User: How can a small protein grip a surface that mixes exposed aromatic rings with charged side chains? The target is a DUF2442 domain-containing protein from an Acidobacteriota bacterium, and the binder is a 93-residue minibinder.

Target: MKSLILVTSARYISDYTLELTFSDGLKAEIDFTYWIKKYPFFKPLENIDYFKNFSLDGWTVVWENGADIAPETLYQIALQNQQLQAA

Starting binder: MSEELREKFKNAIYALAELSEKMGFGYKARRTLEYLDENIDKVPPEKIASSLAEIGYILLEQAVDEELKELKKRAVEALDEIFGGKFSEFLNQ

The predicted pose of the binder on its target:
């Protein structure tokens, strides 16, 4: 079965963490600190109000300056988080 | 457009798309690059060039990992072939 994995909902949790729901129903808390500290494109997200001002573009989470992360990248992190917690 | 220009556009498109994929962000840019690739003969060449420059400006500054160094170099070279060497001069300022 070919399924397109997308981010279907997002909720702010704390700090730089959102809870994402994917099109297959998986939910995971994703910490965005890695991108914020590493890439100039994500630097504005250090401001917490800017970070909280996210939206969904039908594929993934996006911020006001156009910063986004591929839904498959977020999904792989979500799977890794699930595996670590289940261990 | 000439076959030479088409190949220059394709080289830049592929390098930038691979860069975005390896970084895991710039997803909108990657979708734009796919559109340009699929419609290369339907989009005016000047719009293709301006889109590639804009996408290159955004993505190439982000390519800070050592493992991306060769791909970044390939993307810059492809853009310089389109813009006569001026893209890398602009990027380094």
């Amino acid at each position: 079965m070919k399924s397109l994995i997308l981010v279907t909902s997002a909720r702010y949790i704390s700090d730089y963490t959102l809870e994402l729901t994917f099109s297959d129903g998986l939910k995971a808390e994703i910490d965005f600190t890695y991108w914020i500290k590493k890439y100039p494109f994500f630097k504005p997200l250090e401001n917490i109000d800017y970070f909280k001002n996210f939206s969904l573009d039908g594929w993934t989470v996006v911020w006001e300056n156009g910063a986004d992360i591929a839904p498959e990248t977020l999904y792989q992190i979500a799977l890794q988080n699930q595996q670590l917690q289940a261990a | 457009m000439s076959e030479e220009l088409r190949e220059k556009f394709k080289n830049a498109i592929y390098a930038l798309a691979e860069l975005s994929e390896k970084m895991g962000f710039g997803y909108k840019a990657r979708r734009t690059l796919e559109y340009l690739d699929e419609n290369i003969d339907k989009v005016p060449p000047e719009k293709i060039a301006s889109s590639l420059a804009e996408i290159g400006y955004i993505l190439l500054e982000q390519a800070v990992d050592e493992e991306l160094k060769e791909l970044k170099k390939r993307a810059v070279e492809a853009l310089d072939e389109i813009f006569g060497g001026k893209f890398s001069e602009f990027l380094n300022q």

Reply: It has to cover the rings while giving buried polar groups partners to replace water. Every structure and outcome here is computed, and none is confirmed by experiment. Each round mutates the binder and is compared with the working design, the best so far.

User: Binder Gln62, in helix 3, rests on target Pro40 and Phe41 and hydrogen-bonds to the Phe41 backbone. Is Gln62→Leu a gain-of-affinity substitution?

Reply: No, it reduces predicted affinity, and no reliable pose emerges. Leucine cannot make that hydrogen bond, which may explain the loss.

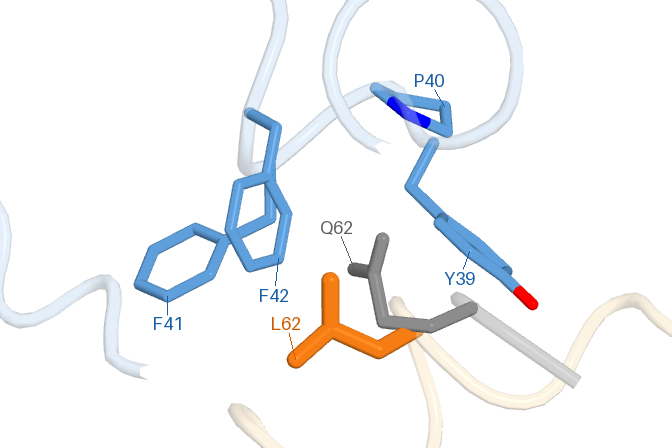
Gln62→Leu near target Pro40 and Phe41, with the old side chain gray, the new one orange and target residues blue. Dashes in these pictures mark polar contacts in a single prediction; the description keeps to bonds found in a majority of the models.

User: Binder Arg31, in helix 2, lies against target Trp59. So if I introduce Arg31→Glu with Gln62→Ile, does binding go down?

Reply: Yes, predicted binding drops, and the pose is uncertain. The pair removes both a cation beside an aromatic ring and a hydrogen-bonding amide; either could matter.

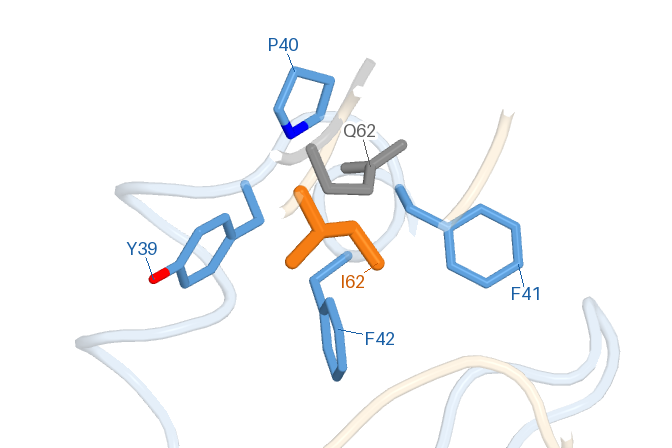
Gln62→Ile near target Pro40 and Phe41.

User: Binder Tyr27, in helix 2, contacts target Trp59, Ala70 and Pro71, while its backbone bonds to Asp68. Does Tyr27→Glu impair binding?

Reply: Yes, modelled binding is impaired, with no dependable pose. A carboxylate probably suits this nonpolar patch poorly, especially near the target's acidic Asp68.

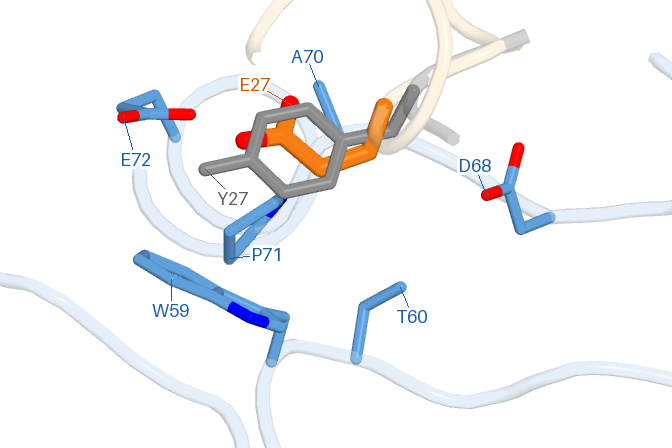
Tyr27→Glu near target Trp59, Asp68 and Pro71.

User: Binder Tyr14 in helix 1 and Ser51 in helix 3 make no lasting target contact. Say whether Tyr14→Arg with Ser51→Ala raises binding.

Reply: It does in the prediction, and both join the working design. Neither new residue steadily touches the target, but hydrogen bonds appear from the backbones of binder Gly24 and Gly26 to target Thr73 and Asp68, and from binder Asp65 to target Tyr39. The effect looks indirect, and neither mutation can claim it alone.

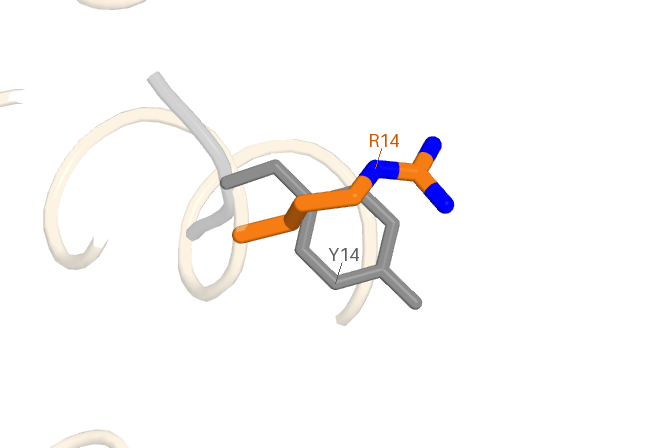
Tyr14→Arg, with no target residue close enough to draw.

User: Binder Phe25, in a loop, nestles among target Trp35, Tyr39, Phe42 and Ile69. Is Phe25→Asn a gain-of-affinity substitution?

Reply: No, predicted affinity falls sharply, and the binder has no convincing placement. A small polar amide probably cannot fill this hydrophobic pocket.

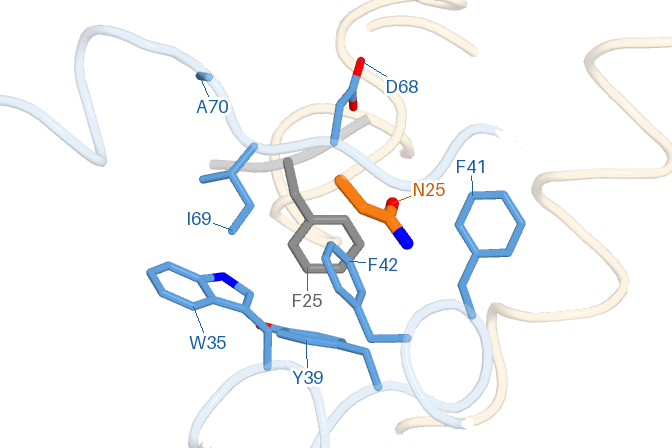
Phe25→Asn near target Trp35, Tyr39, Phe42 and Ile69.

User: Binder Tyr27 sits on target Trp59, Ala70 and Pro71, while Glu67, in helix 4, has no regular partner. So if I introduce Tyr27→Phe with Glu67→Gly, does binding go down?

Reply: Yes, computed binding drops, leaving the pose unresolved. The tyrosine hydroxyl may matter, or glycine may loosen the helix; this round cannot separate the two.

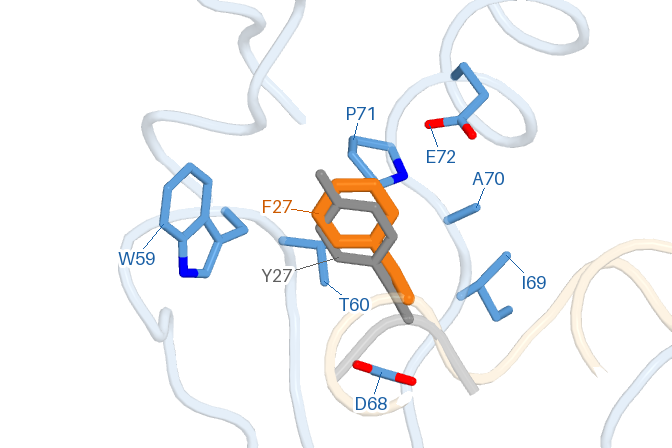
Tyr27→Phe near target Trp59, Ala70 and Pro71.

User: Binder Gln62 bonds to the target's Phe41 backbone, and the loop residue Val64 now leans on target Tyr39. Does Gln62→Ser with Val64→Asp impair binding?

Reply: Yes, binding is predicted to weaken, and no trustworthy pose results. Serine may be too short for the bond, or aspartate too polar for the ring.

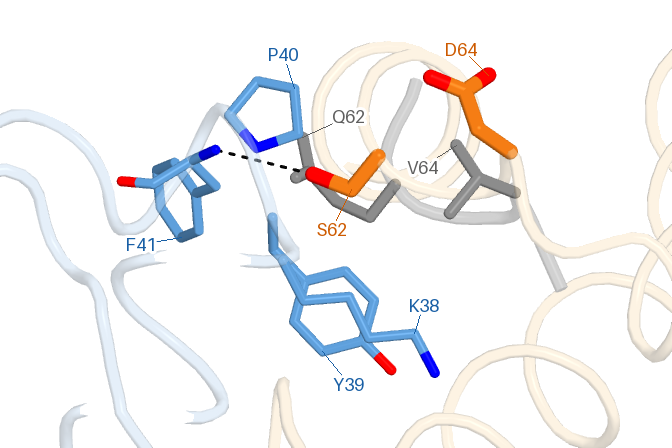
Gln62→Ser and Val64→Asp near target Tyr39, Pro40 and Phe41.

User: Binder Arg30, in helix 2, forms a salt bridge with target Glu72, and Glu61, in helix 3, touches target Pro40. Say whether Arg30→Ser with Glu61→Asp raises binding.

Reply: It doesn't; it lowers predicted binding greatly, with no settled pose. Serine cannot form the salt bridge and aspartate has less reach, so both may contribute.

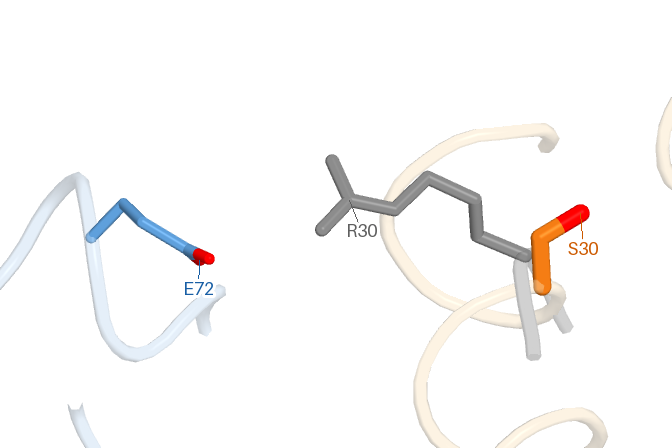
Arg30→Ser near target Glu72.

User: In a binder loop, Asp65 makes a salt bridge with target Lys38 and a hydrogen bond with Tyr39. Is Asp65→Asn a gain-of-affinity substitution?

Reply: No, predicted affinity is essentially unchanged, so aspartate stays. Asparagine hydrogen-bonds to both partners and lies against Tyr39, while binder Phe25 adds contact with target Phe41. These may offset the lost charge.

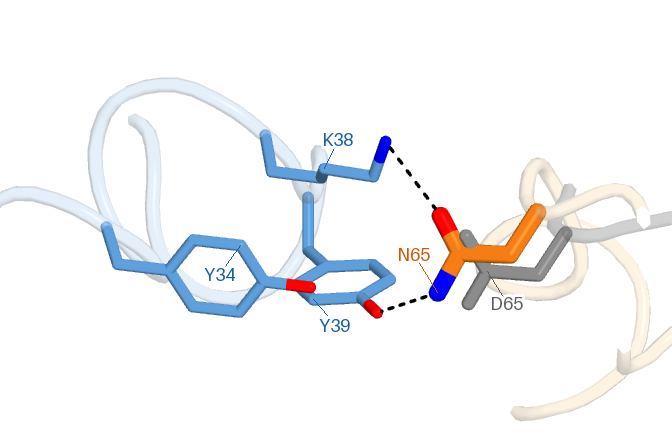
Asp65→Asn near target Lys38 and Tyr39.

User: Binder Lys28, in helix 2, bonds through its backbone to target Asp68. So if I introduce Lys28→Asn, does binding go down?

Reply: Yes, it drops in the model, and the pose becomes doubtful. A backbone bond alone doesn't explain this; lysine may favor the helix or complement nearby target acids.

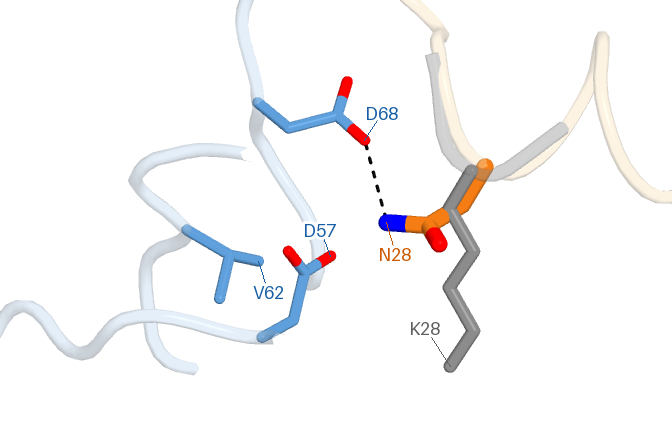
Lys28→Asn near target Asp57 and Asp68.

User: Binder Arg31 still lies on target Trp59. Does Arg31→Ile alone impair binding?

Reply: Yes, predicted binding is impaired. Isoleucine finds no stable contact, binder Gly24 and Gly26 lose hydrogen bonds to target Thr73 and Asp68, and binder Phe25 leaves target Trp35. Arginine's long cationic side chain may steady this whole stretch.

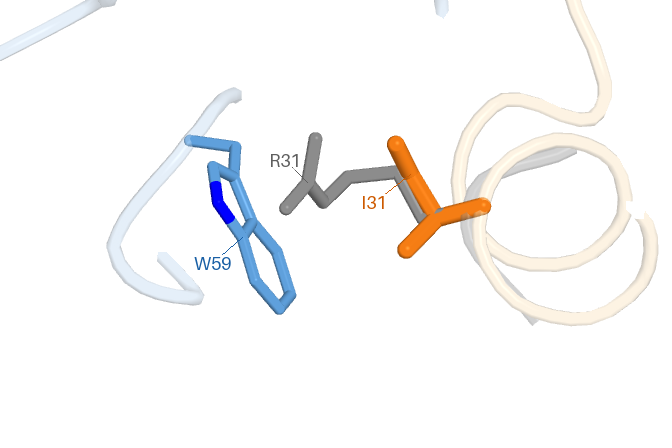
Arg31→Ile near target Trp59.

User: Binder Phe25 occupies the aromatic pocket, and Gln62 meets target Pro40 and Phe41. Say whether Phe25→Val with Gln62→Trp raises binding.

Reply: It doesn't; computed binding falls. Valine reaches only target Tyr39 and Phe42, and tryptophan touches Phe41 without the hydrogen bond. Binder Ile58 also loses target Phe41, while Val64 and Asp65 lose target Tyr39. An underfilled pocket, a bulky tryptophan or both could be responsible.

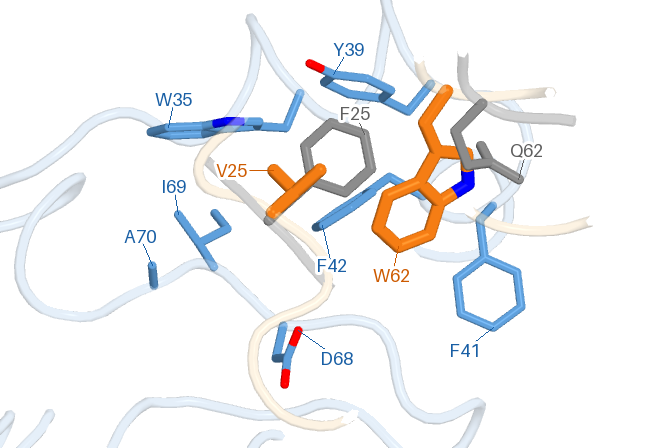
Phe25→Val and Gln62→Trp near target Trp35, Tyr39, Phe41 and Phe42.

User: Binder Tyr27 covers target Trp59, Ala70 and Pro71. Is Tyr27→Ala a gain-of-affinity substitution?

Reply: No, it reduces predicted affinity severely, and no credible pose remains. A methyl group presumably leaves most of that patch uncovered.

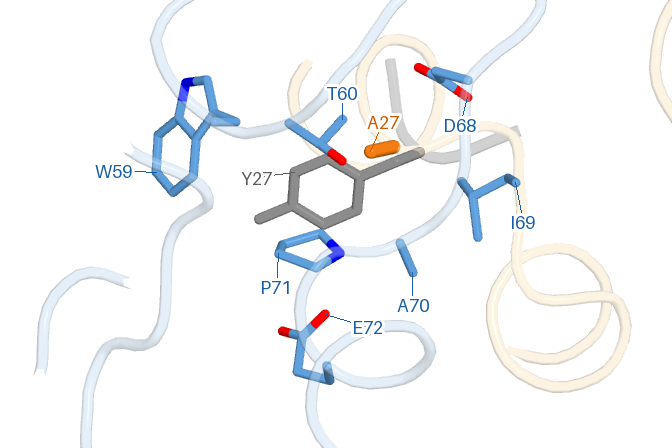
Tyr27→Ala near target Trp59, Ala70 and Pro71.

User: Binder Val64 rests on target Tyr39. So if I introduce Val64→Leu, does binding go down?

Reply: No, predicted binding goes up substantially, and Leu64 enters the working design. Yet leucine only grazes target Lys38 and Tyr39, and binder Asp65 loses its bond to Tyr39. The contacts don't explain the gain; perhaps the loop accommodates leucine more easily.

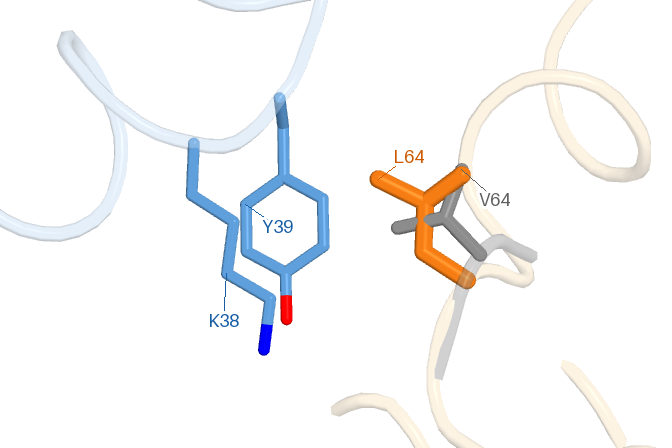
Val64→Leu near target Lys38 and Tyr39.

User: Binder Gln62 now touches target Phe41 and bonds to its backbone. Does Gln62→Asp impair binding?

Reply: Yes, modelled binding is heavily impaired, although aspartate keeps a bond to that backbone and contacts target Tyr39, Pro40 and Phe41. Stripping water from a charge among these rings is probably costly.

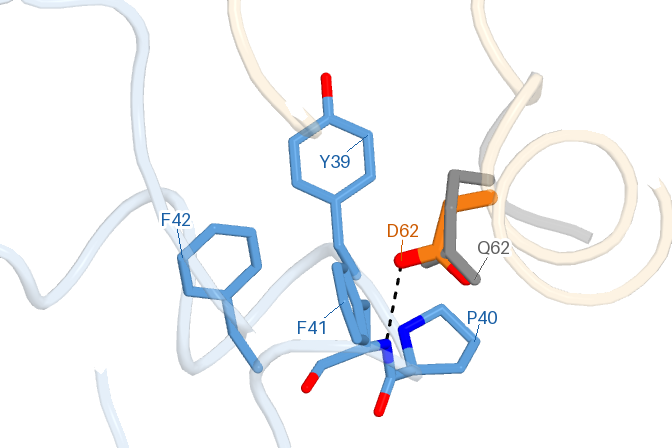
Gln62→Asp near target Tyr39, Pro40 and Phe41.

User: Binder Phe25 sits among target Trp35, Tyr39, Phe42 and Ile69, and Asp65 pairs with target Lys38. Say whether Phe25→Tyr with Asp65→Gln raises binding.

Reply: It doesn't; predicted binding falls steeply, without a reliable pose. Asparagine's earlier tolerance at 65 points suspicion at a buried hydroxyl at 25, but glutamine's extra length could also matter.

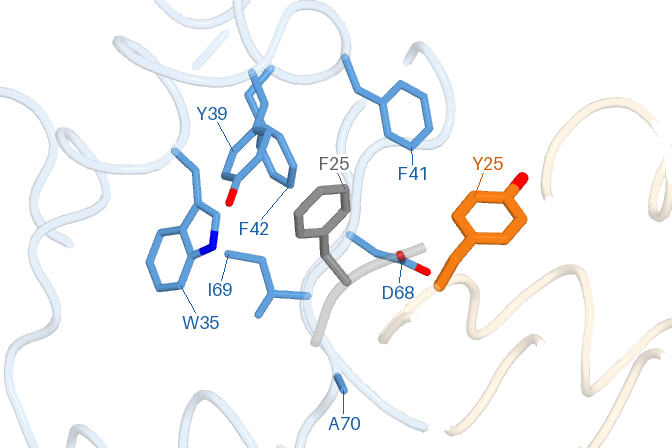
Phe25→Tyr, laid onto the earlier design's pose, near target Trp35, Tyr39, Phe42 and Ile69.

User: Binder Gln62 retains its contact and backbone bond with target Phe41. Is Gln62→Asn a gain-of-affinity substitution?

Reply: Yes, predicted affinity improves, and the working design takes Asn62. It keeps the bond and lies against target Tyr39, Pro40 and Phe41, while binder Arg31 gains a salt bridge with target Asp57. Aspartate has the same partners at 62, so the compact amide probably benefits from being neutral.

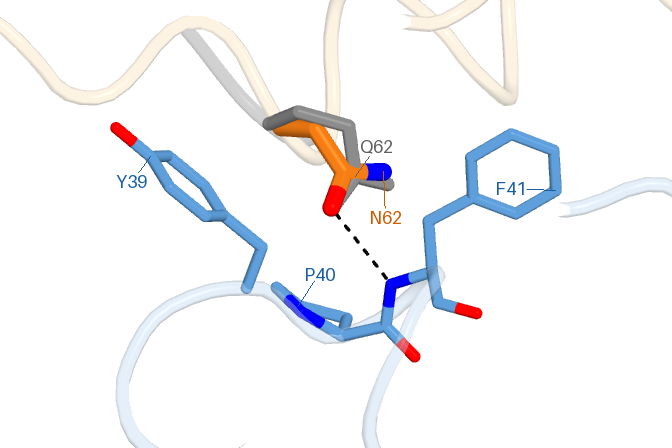
Gln62→Asn near target Tyr39, Pro40 and Phe41.

User: Binder Leu64 now rests against target Tyr39. So if I introduce Leu64→Tyr, does binding go down?

Reply: Yes, predicted binding drops markedly. Tyrosine contacts target Lys38 and Tyr39 and bonds to the Lys38 backbone, but binder Phe25 loses target Trp35. The larger ring may shift the binder at the pocket's expense.

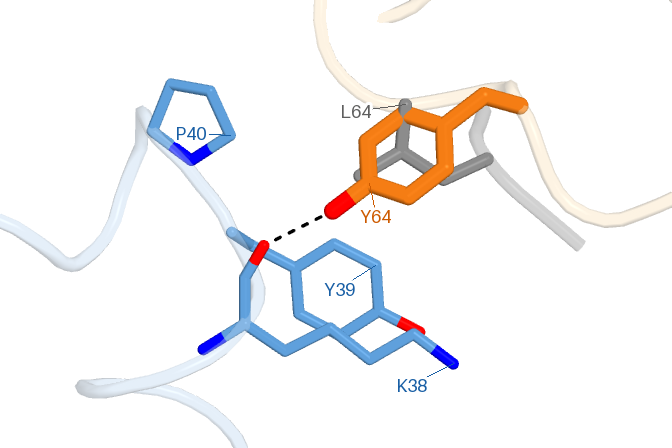
Leu64→Tyr near target Lys38, Tyr39 and Pro40.

User: Which design comes out best, and what does this target want?

Reply: The best carries Tyr14→Arg, Ser51→Ala, Gln62→Asn and Val64→Leu. It is predicted to bind far better than the start, with a confidently modelled interface.

Final binder: MSEELREKFKNAIRALAELSEKMGFGYKARRTLEYLDENIDKVPPEKIASALAEIGYILLENALDEELKELKKRAVEALDEIFGGKFSEFLNQ

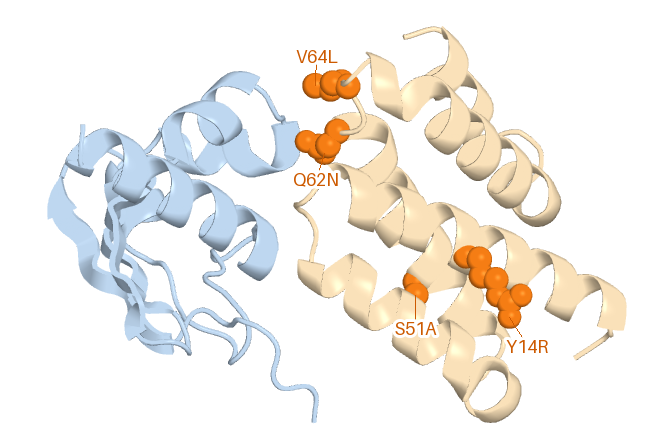
The final complex, with the target pale blue, the binder pale orange and side chains that differ from the start as orange spheres.

The predictions favor two aromatic anchors on the binder: Phe25 in the pocket of target Trp35, Tyr39, Phe41, Phe42 and Ile69, and Tyr27 across target Trp59, Ala70 and Pro71. Around them, the binder backbone bonds to target Asp68, Ala70 and Thr73. Long cations suit the neighboring acids, with binder Arg30 meeting target Glu72 and binder Arg31 meeting target Asp57 and Trp59; lysine is preferred to asparagine at 28.

Along the target's Lys38 to Phe41 stretch, they favor a small neutral amide at binder position 62, leucine at 64, and aspartate or asparagine at 65. They disfavor small or polar replacements for the anchors, isoleucine at 31, leucine or a negative charge at 62, and tyrosine at 64, even where the replacement adds contacts.